Mutating a minibinder against a SocA-like Panacea domain

A surface that mixes aromatic rings with charged groups poses an awkward chemical problem: covering the rings sheds water favorably, but polar atoms buried along the way need new partners. The site on this target, a bacterial antitoxin SocA-like Panacea domain-containing protein, presented that mixture to a helical minibinder of 91 residues. Nothing here was measured; structures and outcomes alike were computed.

Target sequence: MADVFDVSAYILKKAGPMTAMKLQKLVYYSQAWSLVWDESPLFDERIEAWANGPVCPDLYFEHQGQFTVSREPKGDAKALTKDERETVDAILKHYGNKRAHWLSDLTHKEDPWRNARRGLPDGVRSNRVISHASMAEFYGNL

Starting binder: MSLEQLVFIYLLFLSQFFLKAANGNLEKMEAAERRVRRLVDRDANATPARRRVKREIIEFLEEIRAKAYRGEVDDEDRRKLDALLREIEAL

Backbone model:
């Protein structure tokens, strides 16, 4: 199984440098749709419901201090299987031309992030986990 | 679900359907086809333009599924997909 750094490396290889915020959202949607399309996660690292949308903390801390990310040396793009690459390619095709804030706003309208934020004021920090079950339920019933 | 979101989901599911068909992954192709058909069924809009697009989607699914079973999905089929995606984006 790939890890989140392998997925990040693949995204950067295919799409080039981007903001850390945009990369996080593309990683999130890649995981969400893998759970729906292949009934399997791309990676095991958790995603949390942060104020500006879903974030993988392991990836966040790797990119700390970088506004733009161009390389992911901890990852190997070749670790993804054919099915996993197809999922990420579809995400890049349809989400990849959206701005980071557009993607963030979209996640704020969707149950996985909203339900993990339930009871919190807007903008409050949270490390609540967005579960695989929550993502599969919402995106699988679109 | 907004029209923008519905359009986006059509694009994603049709793209996934085609990729599985072209790669010969028939089981996952059929799962993707079922998801697209469910979207078409839930899309209650009855304007002539929307009804035409929904019919074109169904026809595309049937044509590609048949070709996938014969191993005959090709670059012309990819161009047909791209044209259909542009029509959906124009809704």

A script chose the mutations, all in the binder. Each mutant was made from the running best, initially the starting binder, and compared with it.

In predicted binding, F8N/I9V/K20A was neither a gain nor a loss. On the binder's first helix, position 8 traded packing against target H94 and Y95 for target W102, valine 9 still met target L142, and alanine 20 gave up the salt bridges to target D38, D83 and E86. New contacts from binder E4 and Q5 to target W102 and L106 may have offset the losses.

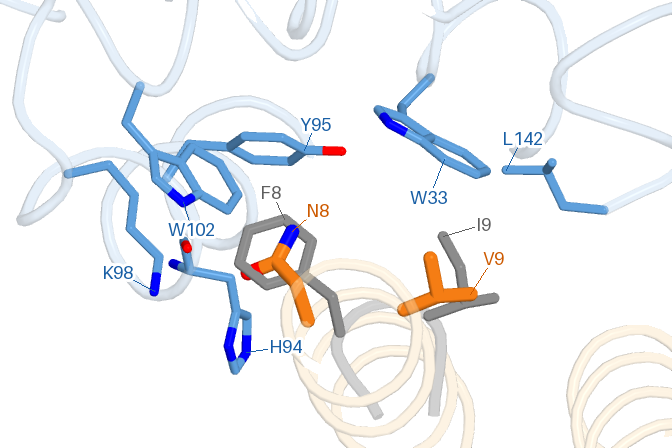
F8N and I9V near target H94, Y95, W102 and L142, with old side chains gray, new ones orange and target residues blue. In every panel, a dashed line is a polar contact in that particular model; the discussion ignores those that don't recur across predictions.

M1W was tried, and modelled binding dropped. At the binder's N-terminus, tryptophan lay against target L142 just as methionine had, so the contacts did not explain the loss.

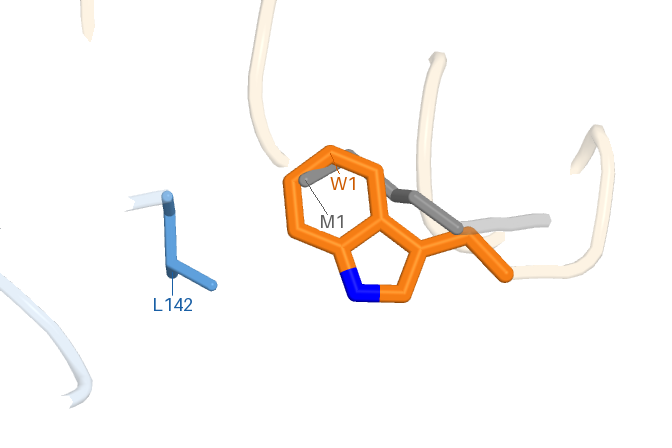
M1W beside target L142.

Adding L12Y was expected to make binding weaker. Binder L12, midway along the first helix, nestled among target W33, W37, H94 and Y95. Tyrosine exchanged target W37 and Y95 for A90 and I91, and binder K20 lost its bridge to target D38. The longer, hydroxyl-tipped ring probably could not sit where leucine had.

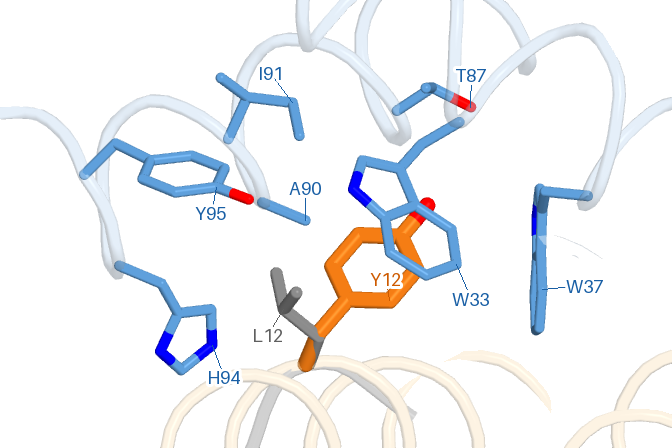
L12Y among target W33, W37, A90, I91, H94 and Y95.

The affinity of M1F/L12T/R35T was estimated to be far lower than that of the running best. The mutations replaced the methionine on target L142, the leucine in the aromatic cluster, and a second-helix arginine that touched target V36 and hydrogen-bonded to the backbone of target G140. No reliable bound structure emerged, and the blame could not be apportioned.

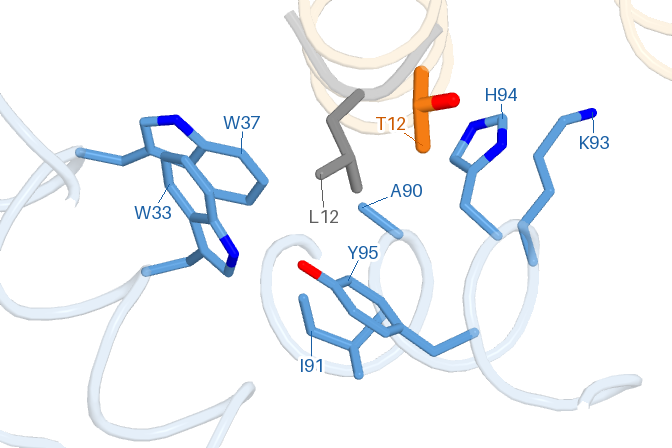
L12T, laid onto the earlier design's pose, with target W33, W37, H94 and Y95.

Mutant Q5L/L12K/K20M showed a large loss in computed affinity, and its placement on the target was uncertain. Binder Q5 had only grazed target E110, whereas the other mutations put a charge at the position facing the aromatic cluster and removed one facing the acids. Either could plausibly have been costly, but neither was tested alone.

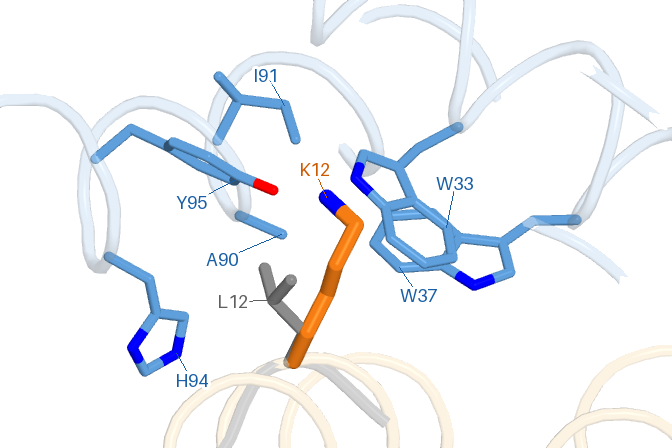
L12K, superimposed on the earlier design's pose, with target W33, W37, H94 and Y95.

There was reason to expect that K20R made binding stronger. Near the end of the first helix, arginine kept the salt bridges to target D38, D83 and E86, while also resting against D83 and hydrogen-bonding to its backbone. Binder N23 gained contact with target E86, and binder N25 a hydrogen bond to target D83. Arginine's broad guanidinium group can donate hydrogen bonds across a wider span than lysine's amine, which likely suited these clustered acceptors. This mutant became the running best.

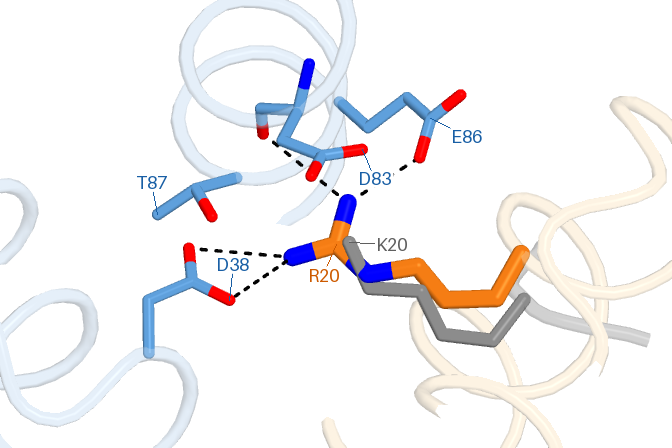
K20R with target D38, D83, E86 and T87.

In terms of predicted binding, F8N/I9L/Q16N was a large improvement. Asparagine 8 kept phenylalanine's contact with target H94, added a backbone hydrogen bond to it and reached target W102. Leucine 9 retained target L142 but not W33, and the shorter amide at 16 stayed against target W37. Binder S15 now met target K93, and binder L19 met target D89 and A90. Smaller side chains may have let the helix settle more snugly, though no single mutation could be credited. All three were carried forward.

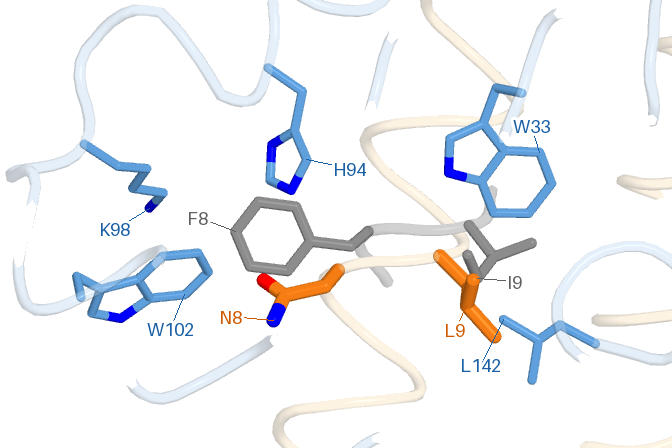
F8N and I9L with target W33, H94, W102 and L142.

When S15I/N16Y/L19I was tried, modelled binding fell sharply. Neither isoleucine kept a steady hold on the target, and position 16 left target W37 for A90, K93 and H94. The whole binder shifted, separating its L9 from target L142 and its L11 from target H94. Added bulk and branching on this helical face apparently did not fit the earlier arrangement.

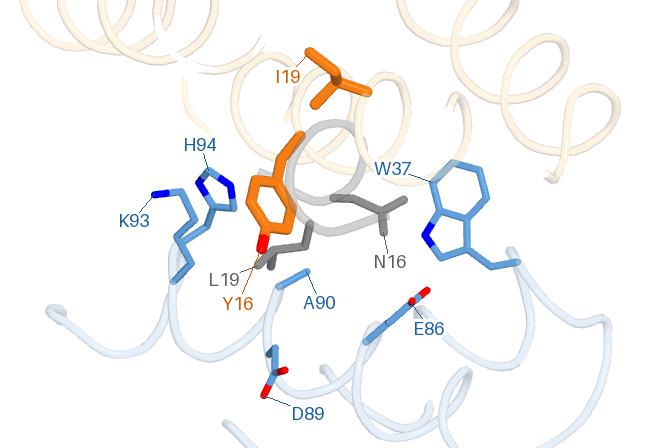
N16Y and L19I with target W37, D89, A90, K93 and H94.

Introducing L11Q was predicted to tighten binding. Glutamine lay against target H94 as leucine had, but a turn away on the first helix, binder N8 left target W102 and gained a hydrogen bond to target Y95. A polar neighbor may have favored that arrangement, making the benefit indirect. L11Q joined the running best.

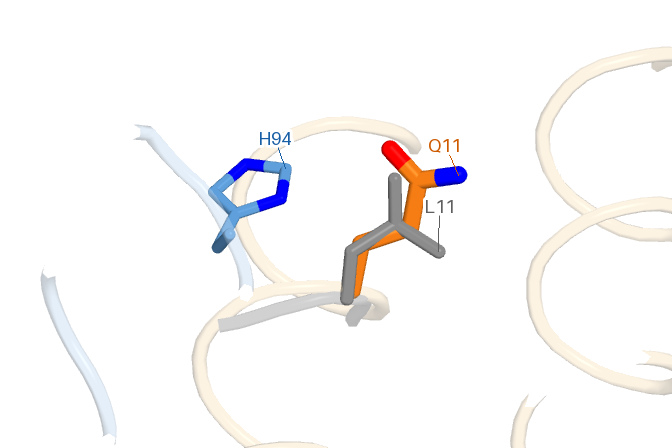
L11Q beside target H94.

The estimated affinity of L12H was lower than that of the running best. Histidine touched the same aromatic cluster as leucine, although binder N8 lost its bond to target Y95. Burying a polar imidazole probably carried a desolvation cost that leucine avoided: having the same neighbors does not mean having the same energy.

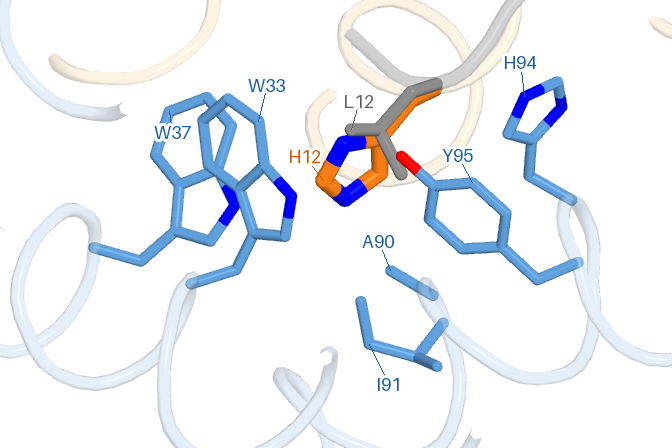
L12H among target W33, W37, H94 and Y95.

Mutant L9F showed essentially no change in computed affinity. The ring kept target L142 and reached target W33, and binder R38 and R42 gained hydrogen bonds to the target's C-terminal backbone. However, binder R78 came close to the like-charged target K93, perhaps cancelling the benefit. Leucine was retained.

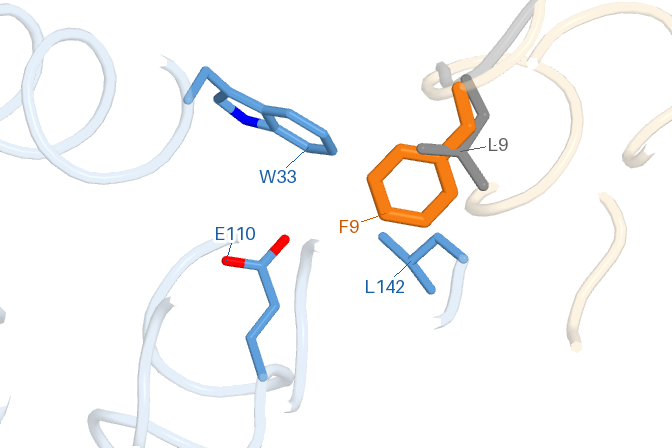
L9F with target W33, E110 and L142.

N16V was expected to make binding much weaker. Valine still touched target W37 and A90, but hydrogen bonds from binder N8 to target Y95 and from binder K28 to the backbone of target W37 disappeared. A nonpolar side chain branching close to the helix may have disturbed the spacing those bonds needed.

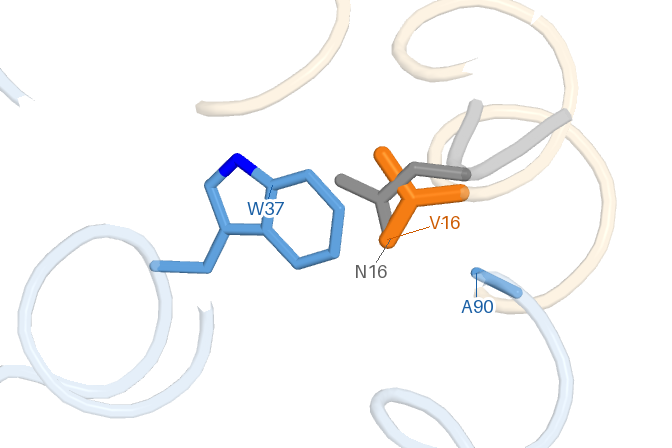
N16V with target W37 and A90.

For predicted binding, N23K was a step backward. At the end of the first helix, lysine preserved both the backbone hydrogen bond to target K82 and the contact with target E86, without forming a salt bridge. The contacts offered no clear cause for the decline.

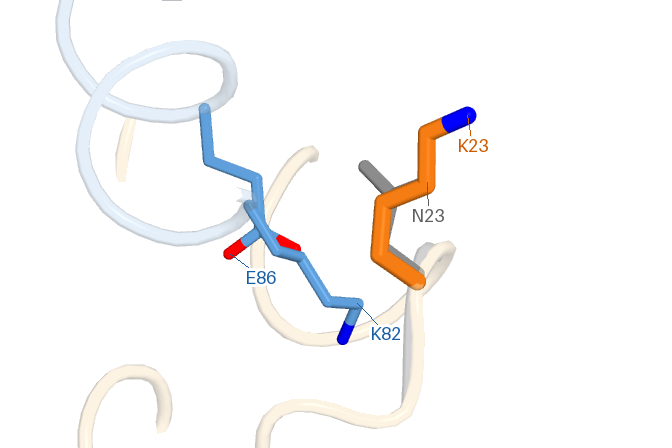
N23K with target K82 and E86.

N25K was tried, and binding dropped steeply in the model. In the loop after the first helix, asparagine's hydrogen bonds to target D83 and E86 became salt bridges, which might look like an upgrade. Yet binder R20 lost its bond to the backbone of target D83, and binder N8 and N16 lost their links to target Y95 and A90, respectively. The long cation may have competed with binder R20 for the same acids.

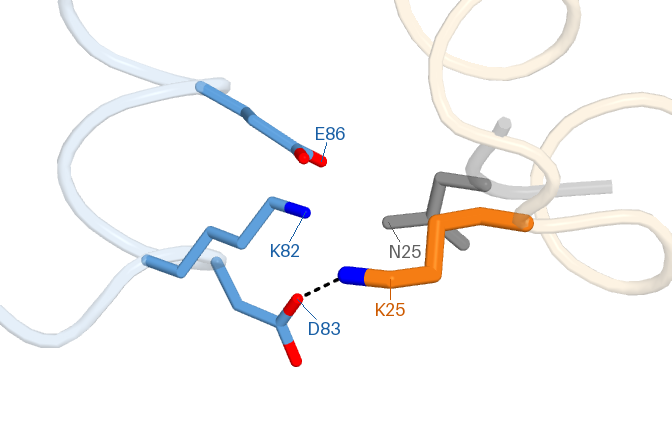
N25K with target K82, D83 and E86.

Adding L19Y was predicted to weaken binding. Tyrosine kept this first-helix position against target D89 and A90 and extended to K93. Meanwhile, binder N8 lost hydrogen bonds to target H94 and Y95, and binder N16 left target A90, suggesting that the larger ring nudged the helix out of position.

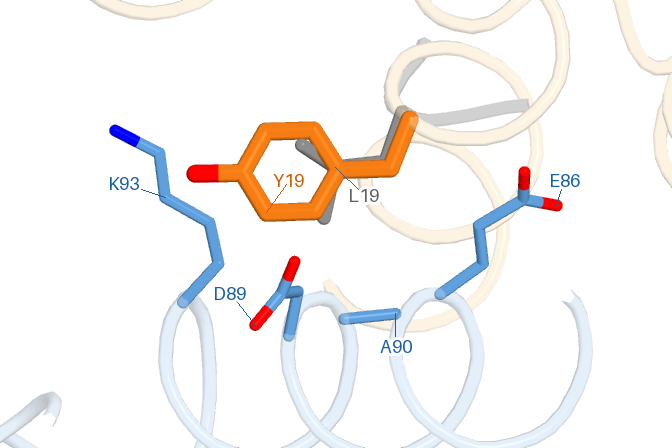
L19Y with target E86, D89, A90 and K93.

The affinity of N16Y, made alone, was estimated to be below that of the running best. The ring still met target W37 and A90, but binder N8, N25 and K28 lost their respective hydrogen bonds to target Y95, E86 and the W37 backbone. A regained salt bridge from binder R20 to target D83 apparently did not compensate.

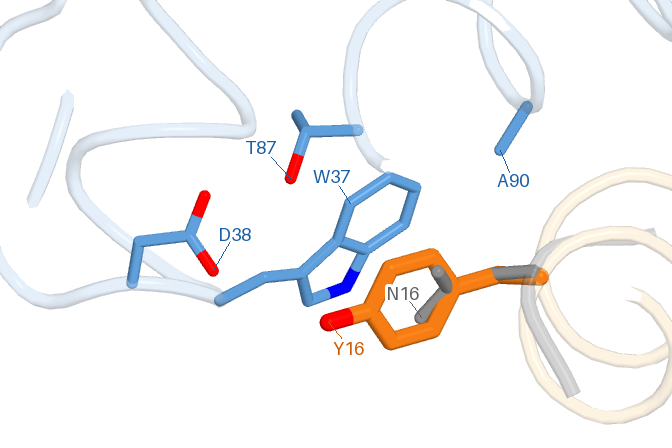
N16Y with target W37, D38, T87 and A90.

Mutant N16W brought a large loss in predicted affinity. Tryptophan kept target W37 but not A90, and the bonds from binder N8 to target Y95 and binder K28 to target W37 vanished again. Since small valine and both large aromatics shared those losses, size alone was an unlikely explanation; asparagine's shape and polarity probably mattered too.

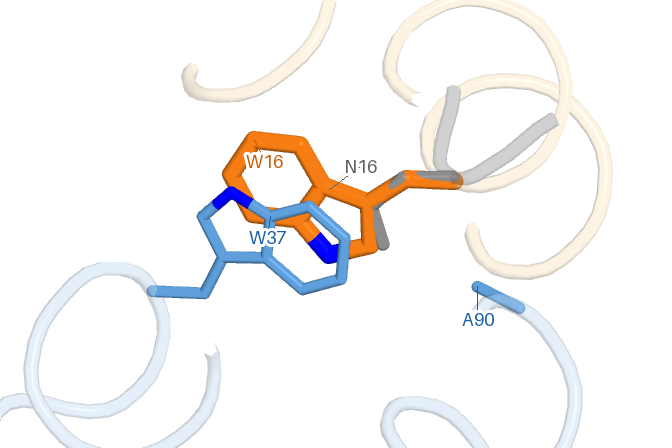
N16W with target W37 and A90.

There was reason to expect far weaker binding from R20K/R42K/L85A. Lysine 20 held only target D38, giving up arginine's contacts with target D83, E86 and T87. On the second helix, lysine 42 gained a hydrogen bond to the backbone of target N141, while on the fourth, alanine 85 lost a glancing contact with target K93. The earlier K20R result made the reversal a likely contributor, though this mutant did not isolate it.

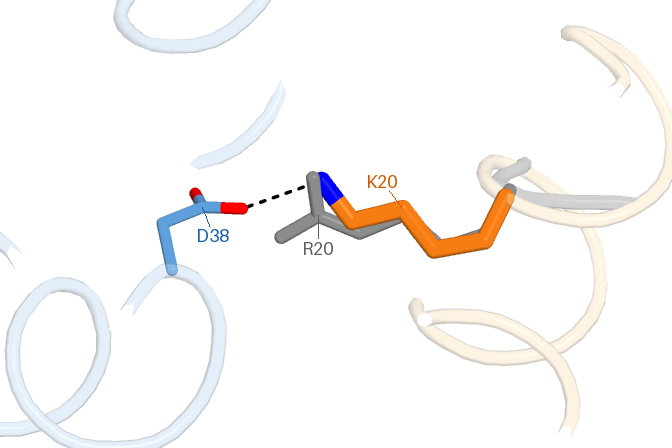
R20K beside target D38, with the old binder laid onto the new pose.

In modelled binding, R42V neither gained nor lost ground. This second-helix arginine had only brushed target N141 and L142, and valine made no lasting contact, so there was probably little to lose. The running best stayed unchanged.

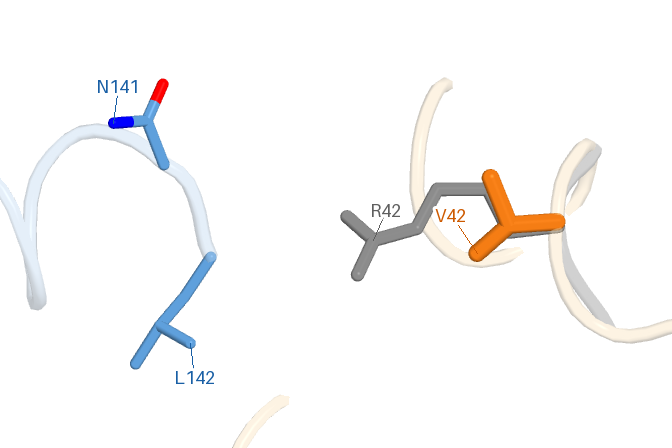
R42V with target N141 and L142.

The best design overall carried F8N/I9L/L11Q/Q16N/K20R and was predicted to bind far better than the starting binder, with a confidently modelled interface.

Final binder: MSLEQLVNLYQLFLSNFFLRAANGNLEKMEAAERRVRRLVDRDANATPARRRVKREIIEFLEEIRAKAYRGEVDDEDRRKLDALLREIEAL

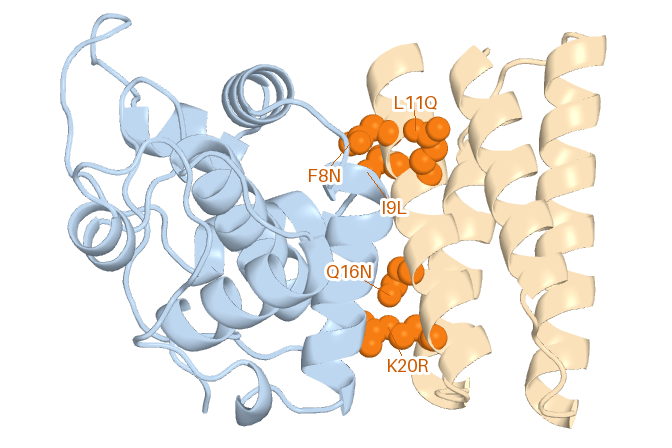
The whole final complex, with the target pale blue, the binder pale orange and side chains that differ from the start shown as orange spheres.

The predictions favored a binder whose first helix carried most of the interface, with a nonpolar center and compact polar neighbors. Leucine suited position 12, among target W33, W37, H94 and Y95, with binder F13 alongside on target W33. Leucine also suited position 19, against target D89 and A90, while position 9 accepted leucine or phenylalanine. Glutamine was preferred to leucine at 11, and asparagine to valine, tyrosine or tryptophan at 16. Binder N8 hydrogen-bonded to target H94 and Y95, although its own contribution was never isolated.

At the target's acidic patch of D38, D83 and E86, the predictions favored arginine at binder position 20, supported by neutral asparagines at 23 and 25. Binder K28, R35, E4 and D82 supplied further polar contacts, whereas binder R42 appeared dispensable. The changes to avoid were polar rings at 12, tyrosine at 19, valine or large aromatics at 16, tryptophan at 1, and lysine at 23 or 25, however attractive another positive charge looked beside those acids.